The target was a bacterial UBP-type domain-containing protein.

Target sequence: MEDRHIPGISLAAAPSGTGCAECLSGDGPGWWLHLRRCAQCGHIGCCDSSPSQHASAHARTAGHPVIRSFEPGEDWFYELPTKKFFRGPRLPDPQSRPPEQPSPGPAGKVPADWREHIHR

Starting nanobody, numbered sequentially along the chain: QLQLVESGGGLVQAGGSLRLSCTASGRTDYYGWFRQGPGKEREFVALINWSGDSTYYADSVKGRFTISRDNAKNTLYLQMNSLKSEDTAVYYCAAGIDPGQDGGYWEYWGKGTRVTVSS

Predicted complex (target, then binder):
Amino acid sequence: MEDRHIPGISLAAAPSGTGCAECLSGDGPGWWLHLRRCAQCGHIGCCDSSPSQHASAHARTAGHPVIRSFEPGEDWFYELPTKKFFRGPRLPDPQSRPPEQPSPGPAGKVPADWREHIHR
Amino acid sequence: QLQLVESGGGLVQAGGSLRLSCTASGRTDYYGWFRQGPGKEREFVALINWSGDSTYYADSVKGRFTISRDNAKNTLYLQMNSLKSEDTAVYYCAAGIDPGQDGGYWEYWGKGTRVTVSS
């Protein structure tokens, strides 16, 4: 794997958990569509289609512009200001949310009409 | 509502080339191509941002397929070269504000265009 010198990536930061940290702490309606991992600090937040868009909010507030997918089977990185995709280094485990964990999630918090409440 | 209409599918011999098009009625941040072969689950092919300056490919097509956009025509393209029989599938374009490959959600989908690669 090619060694990349991309600002905002830390090889030491483990994920903060298996769900969106702010959703789980009661910030917003409490559910998410897809999860993203901050490549700098390991913050797990919800994607831009999710009601709360916590991953983008974290990137802006913390000054951490690089995220990685936290969905099973995905390894792409994304630089938010430029909207560019790239392959990055392996980050500390786990590589994704548990595959059995639902998307949208978490179980029991997702409204039946959730498709009417995502950003488009 | 955003509508996506694919075109350009057809029958082509192995080793040949084909270009698919997808016209969108509106704008989103991301566009992608997916495909579903006979008896298989739908799989990711390629992804592009709206500006067209960043792309991502499935390993199975990297180096053979090229995704691109013409923003003036609001059209997404997939240039397919060095086609193989395993590329036979219905090809779907997709659009959304949140990209994904597996387990992801794409907001808008076309109805698909069939590509058959004969040996």
């Amino acid at each position: 794997m090619e060694d990349r010198h991309i600002p905002g990536i830390s090889l030491a930061a483990a994920p903060s958990g298996t769900g969106c940290a702010e959703c789980l702490s009661g910030d917003g309606p409490g559910w998410w569509l897809h999860l993203r991992r901050c490549a700098q600090c390991g913050h797990i937040g919800c994607c831009d289609s999710s009601p709360s868009q916590h991953a983008s909010a974290h990137a802006r507030t913390a000054g951490h512009p690089v995220i990685r997918s936290f969905e099973p089977g995905e390894d792409w990185f994304y630089e938010l200001p430029t909207k560019k995709f790239f392959r990055g280094p392996r980050l500390p485990d786990p590589q994704s949310r548990p595959p059995e964990q639902p998307s949208p999630g978490p179980a029991g918090k997702v409204p039946a009409d959730w498709r009417e409440h995502i950003h488009r | 509502q955003l509508q996506l209409v694919e075109s350009g599918g057809g029958l082509v011999q192995a080793g040949g080339s084909l270009r698919l098009s997808c016209t969108a009625s509106g704008r989103t941040d991301y566009y992608g191509w997916f495909r579903q072969g006979p008896g298989k689950e739908r799989e990711f092919v390629a992804l592009i941002n709206w500006s067209g300056d960043s792309t991502y490919y499935a390993d199975s097509v990297k180096g053979r397929f090229t995704i691109s956009r013409d923003n003036a025509k609001n059209t997404l393209y997939l240039q397919m070269n060095s086609l193989k029989s395993e590329d036979t599938a219905v090809y779907y374009c997709a659009a959304g504000i949140d990209p994904g490959q597996d387990g992801g959600y794409w907001e808008y989908w076309g109805k698909g265009t069939r590509v058959t690669v004969s040996s």

All structures and binding changes described here were computed, and none was checked by experiment.

The first trial, S54Y/D102R, greatly reduced predicted binding. Binder Ser54 had hydrogen-bonded to the backbone of target Phe85, and the backbone of binder Asp102 to target Glu74. The variant could not be placed reliably, leaving the cause unclear. The starting nanobody remained the template, the best design so far.

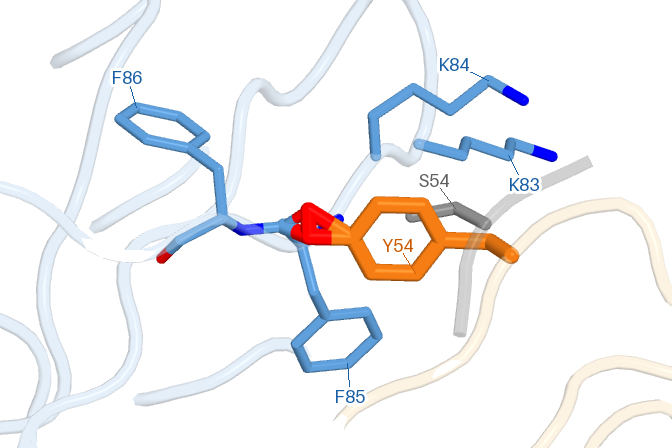
S54Y near target Lys84 and Phe85, with the old side chain gray, the new one orange and target residues blue. These views use one predicted model apiece and draw its polar contacts as dashes; the text counts only contacts that most of the models share.

N49E/E107Q was strongly disfavored by the calculation. Binder Asn49 had hydrogen-bonded to the backbone of target Lys83, while Glu107 had formed a salt bridge with target Arg120. No dependable complex emerged, but glutamate lacks asparagine's donor group and glutamine lacks a charge, so both links may have suffered.

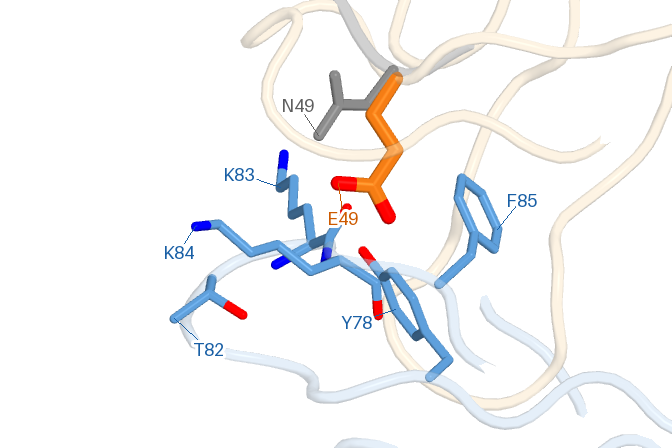
N49E overlaid on the earlier pose, near target Lys83 and Phe85.

D98E/G100W improved predicted binding and became the template. Binder Glu98 kept the salt bridge to target Arg36 and added hydrogen bonds to target Tyr78 and the Asp48 backbone, despite nearing that residue's negative charge. Trp100 packed against target His34, whereas glycine had only grazed Glu74. The longer acid, the added ring or both may have outweighed the contacts that binder Pro99 lost.

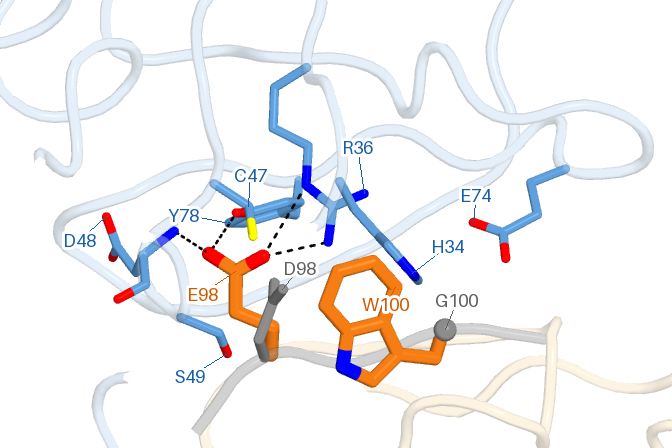
D98E/G100W among target His34, Arg36, Asp48 and Tyr78.

With T55I/Q101Y, predicted binding fell sharply. Binder Thr55 had hardly reached target Phe85, and Gln101 had rested against target Trp76. A rigid ring may have fitted poorly there, but the model was too uncertain to show it.

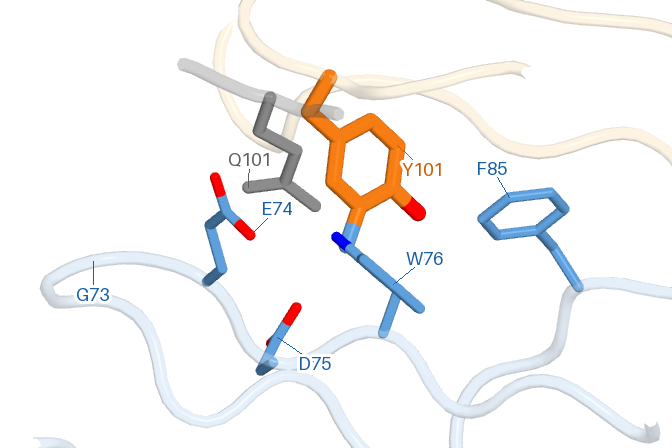
Q101Y beside target Glu74, Asp75 and Trp76.

The calculation heavily disfavored Y56D/E98Y. Binder Tyr56 had lain against target Phe85 and Arg87, and Glu98 had paired with target Arg36. The swaps removed an aromatic surface and a complementary charge together, which may explain why no credible binding mode was found.

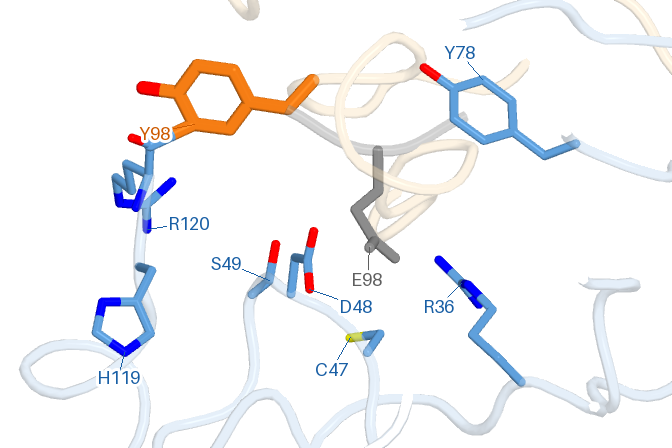
E98Y near target Arg36, Cys47 and Asp48.

E98D/W100T reduced predicted binding by a wide margin. It shortened the binder acid that reached target Arg36, Asp48 and Tyr78, and removed the ring beside target His34. Without a trustworthy pose, the new contacts remained unknown.

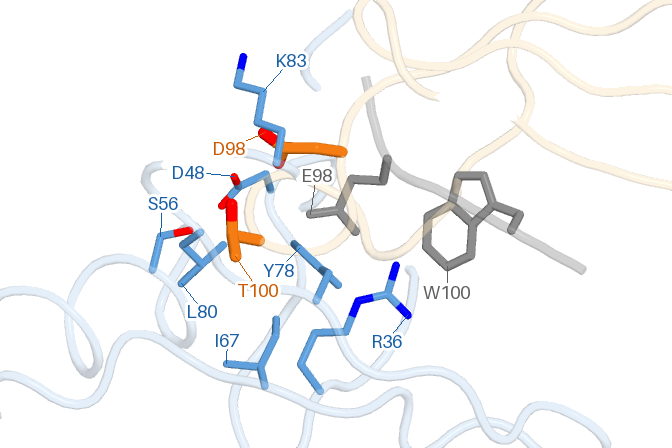
E98D/W100T superimposed on the earlier pose, with target Arg36, Asp48 and Tyr78.

Y30F/W106L was favored by the calculation and was carried forward as the template. Binder Tyr30 had hydrogen-bonded to the backbone of target Lys83. Phe30 gave up that bond, kept its contact with target Phe85 and added Tyr78, an aromatic setting that plausibly suited a nonpolar ring. Neither residue at binder position 106 made lasting contact, though an indirect effect was possible. Elsewhere, binder Gln101 gained a bond to the target Asp75 backbone and Tyr105 reached target Ile118, while packing against target His34 was lost.

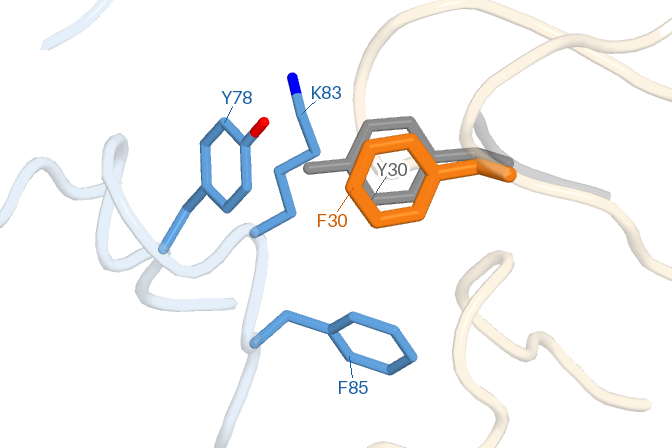
Y30F beside target Tyr78, Lys83 and Phe85.

Tried again on this template, E98D/W100T reduced predicted binding. Binder Asp98 still paired with target Arg36, and Thr100 touched target His34, but binder Asn49, Asp53 and Ser54 lost packing along target Lys84 and Phe85. Smaller side chains in one loop may have altered how another sat.

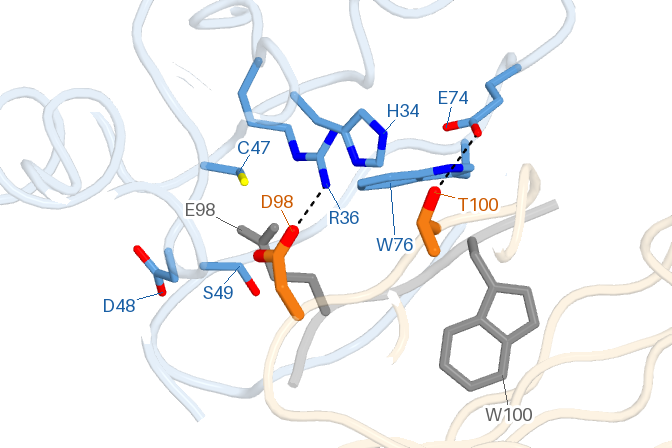
E98D/W100T near target His34, Arg36 and Asp48.

The next trial, Q101S/E107D, was disfavored by the calculation. Binder Gln101 had hydrogen-bonded along target Glu74, Asp75 and Trp76, whereas Ser101 only leaned on His34. Asp107 replaced the salt bridge to target Arg120 with a hydrogen bond from its own backbone. Both side chains were probably too short for the old roles.

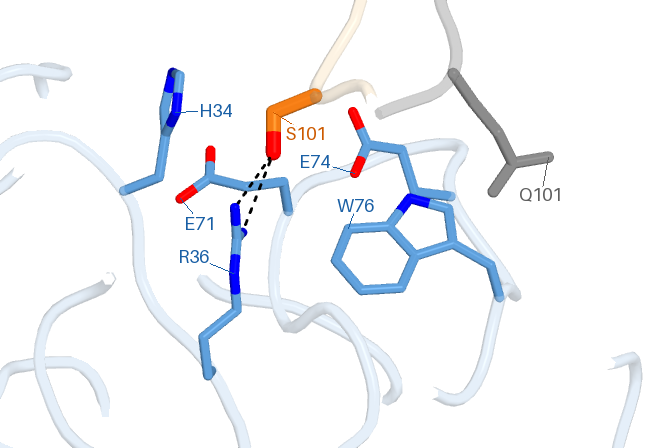
Q101S near target His34, Glu74 and Trp76, with the old binder overlaid on the new pose.

S54V/Y105M left predicted binding much reduced. Binder Val54 kept its packing but, lacking a hydroxyl, lost the bond to the target Phe85 backbone. Tyr105 had nestled against target Leu33, Trp114, Arg115 and Ile118, while methionine reached only Leu33 and His34. Binder Asn49 also lost its hydrogen bond, so several losses may have added up.

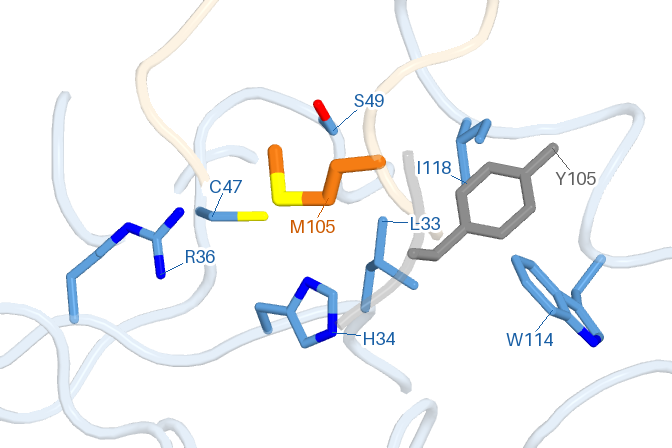
Y105M among target Leu33, His34, Trp114 and Ile118.

I97V/E98R was strongly disfavored by the calculation. Binder Ile97 had packed against target Asp48, His119 and Arg120, but valine merely brushed Arg120. Arg98 engaged target Arg120 in place of Arg36, and the binder shifted, consistent with repulsion where a salt bridge had been.

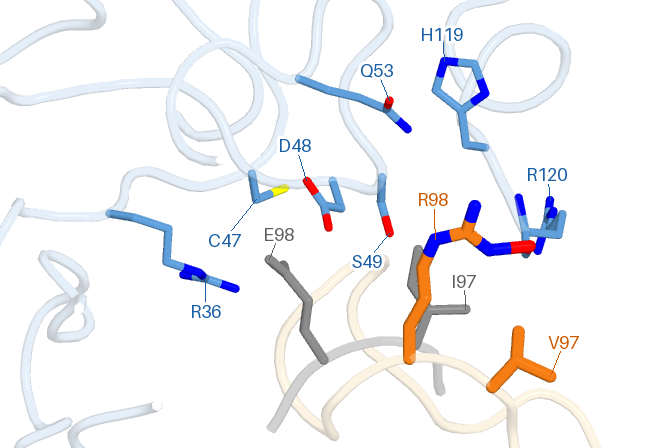
I97V/E98R near target Arg36, Asp48 and Arg120.

I97V/G104E cut predicted binding severely. Binder Val97 retained target Arg120 but lost Asp48 and His119. Gly104 had skimmed target His34, and glutamate found no steady partner. Either the missing methyl group or the loss of a flexible glycine could have been responsible.

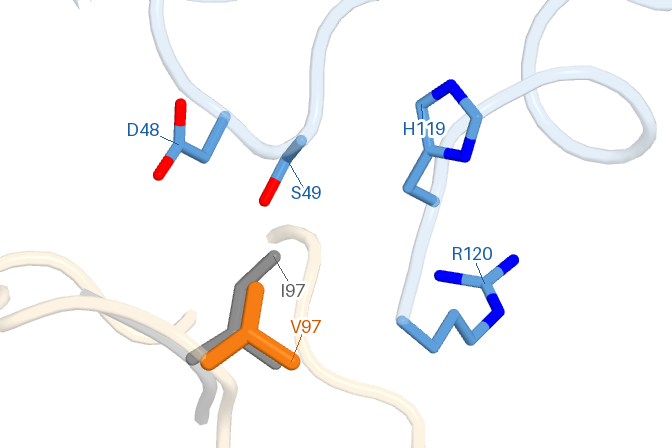
I97V beside target Asp48, His119 and Arg120.

For D53L/E98R, predicted binding was greatly reduced. Binder Asp53 had touched target Lys84, and Glu98 had bridged to target Arg36. No reliable pose was obtained, although charge reversal at position 98 was again a likely contributor.

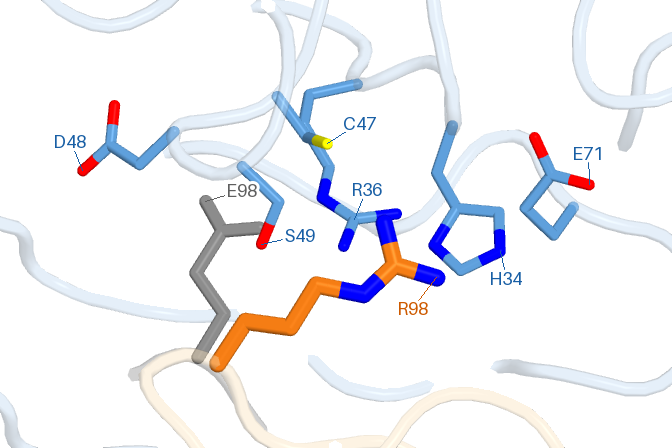
E98R placed on the earlier pose, near target Arg36 and Asp48.

The calculation disfavored S54G/Y56F. Binder Gly54 lost the bond to the target Phe85 backbone. Phe56 packed against target Trp76, Phe85 and Arg87 but could not make tyrosine's hydrogen bonds to Asp75 and Arg87. Binder Gln101 lost bonds too, and aromatic packing apparently did not make up the difference.

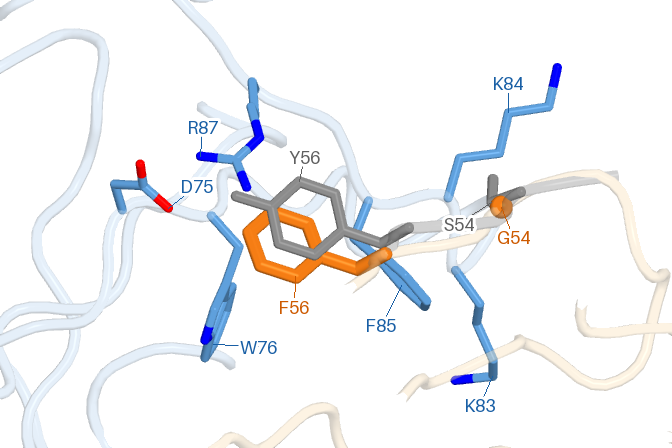
S54G/Y56F with target Asp75, Trp76, Phe85 and Arg87.

I48W/S54Y brought a large reduction in predicted binding. Binder Tyr54 added contact with target Phe86 but forfeited the Phe85 backbone bond, and the salt bridge from binder Asp59 to target Arg87 disappeared. Ile48 had scarcely met the target and Trp48 made no stable contact, so any cost there was probably indirect.

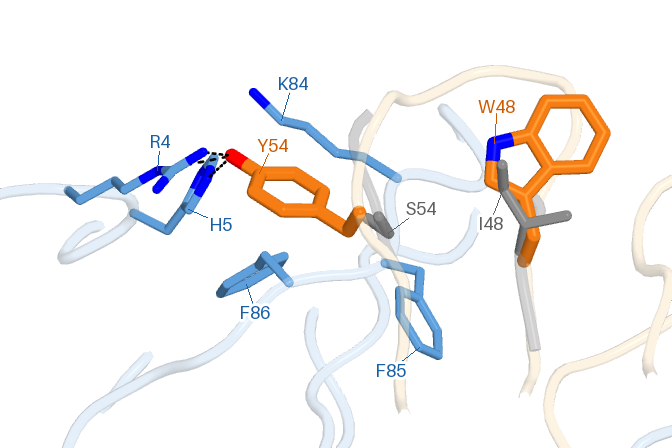
I48W/S54Y near target Lys84, Phe85 and Phe86, with the old binder overlaid on the new pose.

D53A/Y105A reduced predicted binding. Binder Ala53 only grazed target Lys84, and Ala105 lost tyrosine's hold on the largely hydrophobic patch around target Leu33, Trp114 and Ile118. A methyl group was presumably too small to cover it.

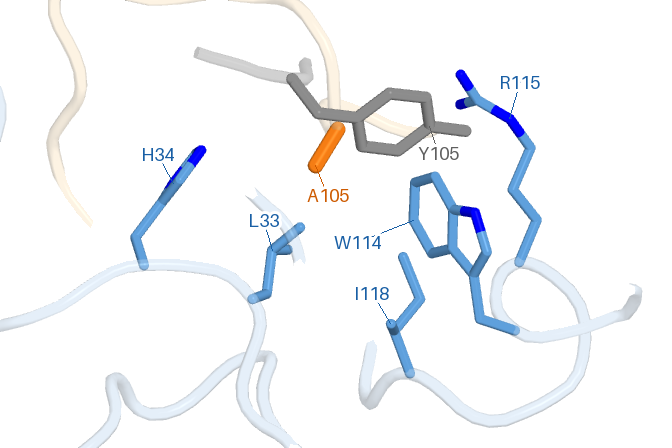
Y105A facing target Leu33, Trp114 and Ile118.

D53A/S54D left predicted binding essentially unchanged, and the template was kept. Binder Ala53 let go of target Lys84, while Asp54 preserved serine's packing and a modelled hydrogen bond to the target Phe85 backbone. This suggested that Asp53 was dispensable, and that the previous trial's loss came mainly from Y105A.

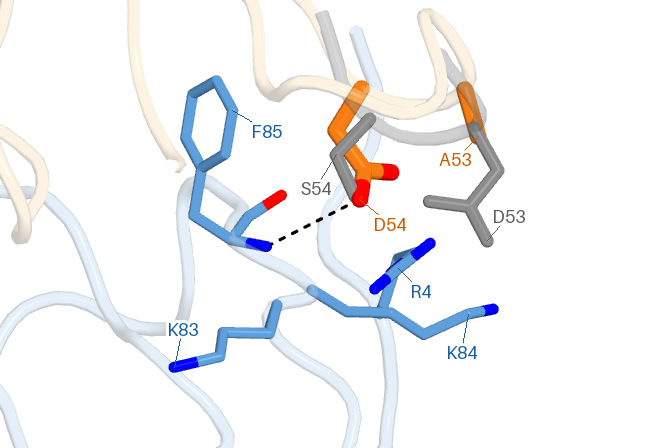
D53A/S54D beside target Lys84 and Phe85.

The best design carried Y30F/D98E/G100W/W106L, with a confidently modelled interface and predicted binding far better than at the start.

Final sequence: QLQLVESGGGLVQAGGSLRLSCTASGRTDFYGWFRQGPGKEREFVALINWSGDSTYYADSVKGRFTISRDNAKNTLYLQMNSLKSEDTAVYYCAAGIEPWQDGGYLEYWGKGTRVTVSS

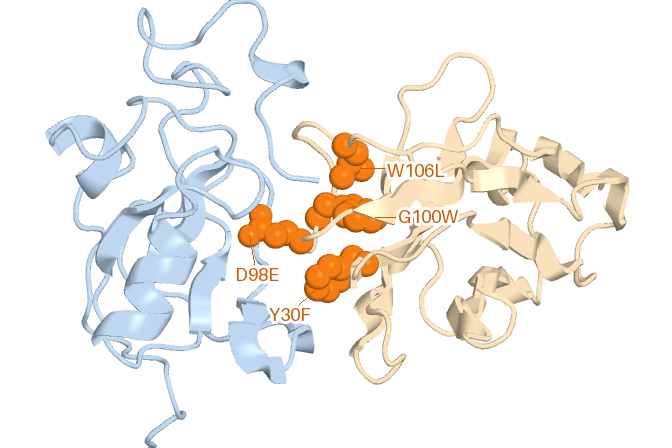
The final complex, with the target pale blue, the binder pale orange and the changed side chains as orange spheres.

Against this target, the predictions favored a binder that surrounded target Phe85 with nonpolar surface, supplied by Phe30, Leu47, Tyr56 and Pro99, and hydrogen-bonded to the backbone of its strand through Asn49 and a small polar residue at 54, either serine or aspartate. They also favored acids facing the target's basic residues: Glu98 at Arg36, Glu107 at Arg120, Asp59 at Arg87 and Asp29 at Lys83. Reach appeared to matter as well, with Ile97 against target His119 and Arg120, Gln101 along the target's Glu74 to Trp76 loop, and a large aromatic at 105 over target Leu33 and Trp114. Binder Trp100 and Leu106 were retained but made little final contact.

The disfavored designs suggested avoiding arginine or tyrosine at binder position 98, shorter side chains at 97, 98, 101, 105 and 107, loss of tyrosine at 56, and residues at 54 that gave up the backbone bond. Because swaps always came in pairs, these preferences for single positions remained inferences.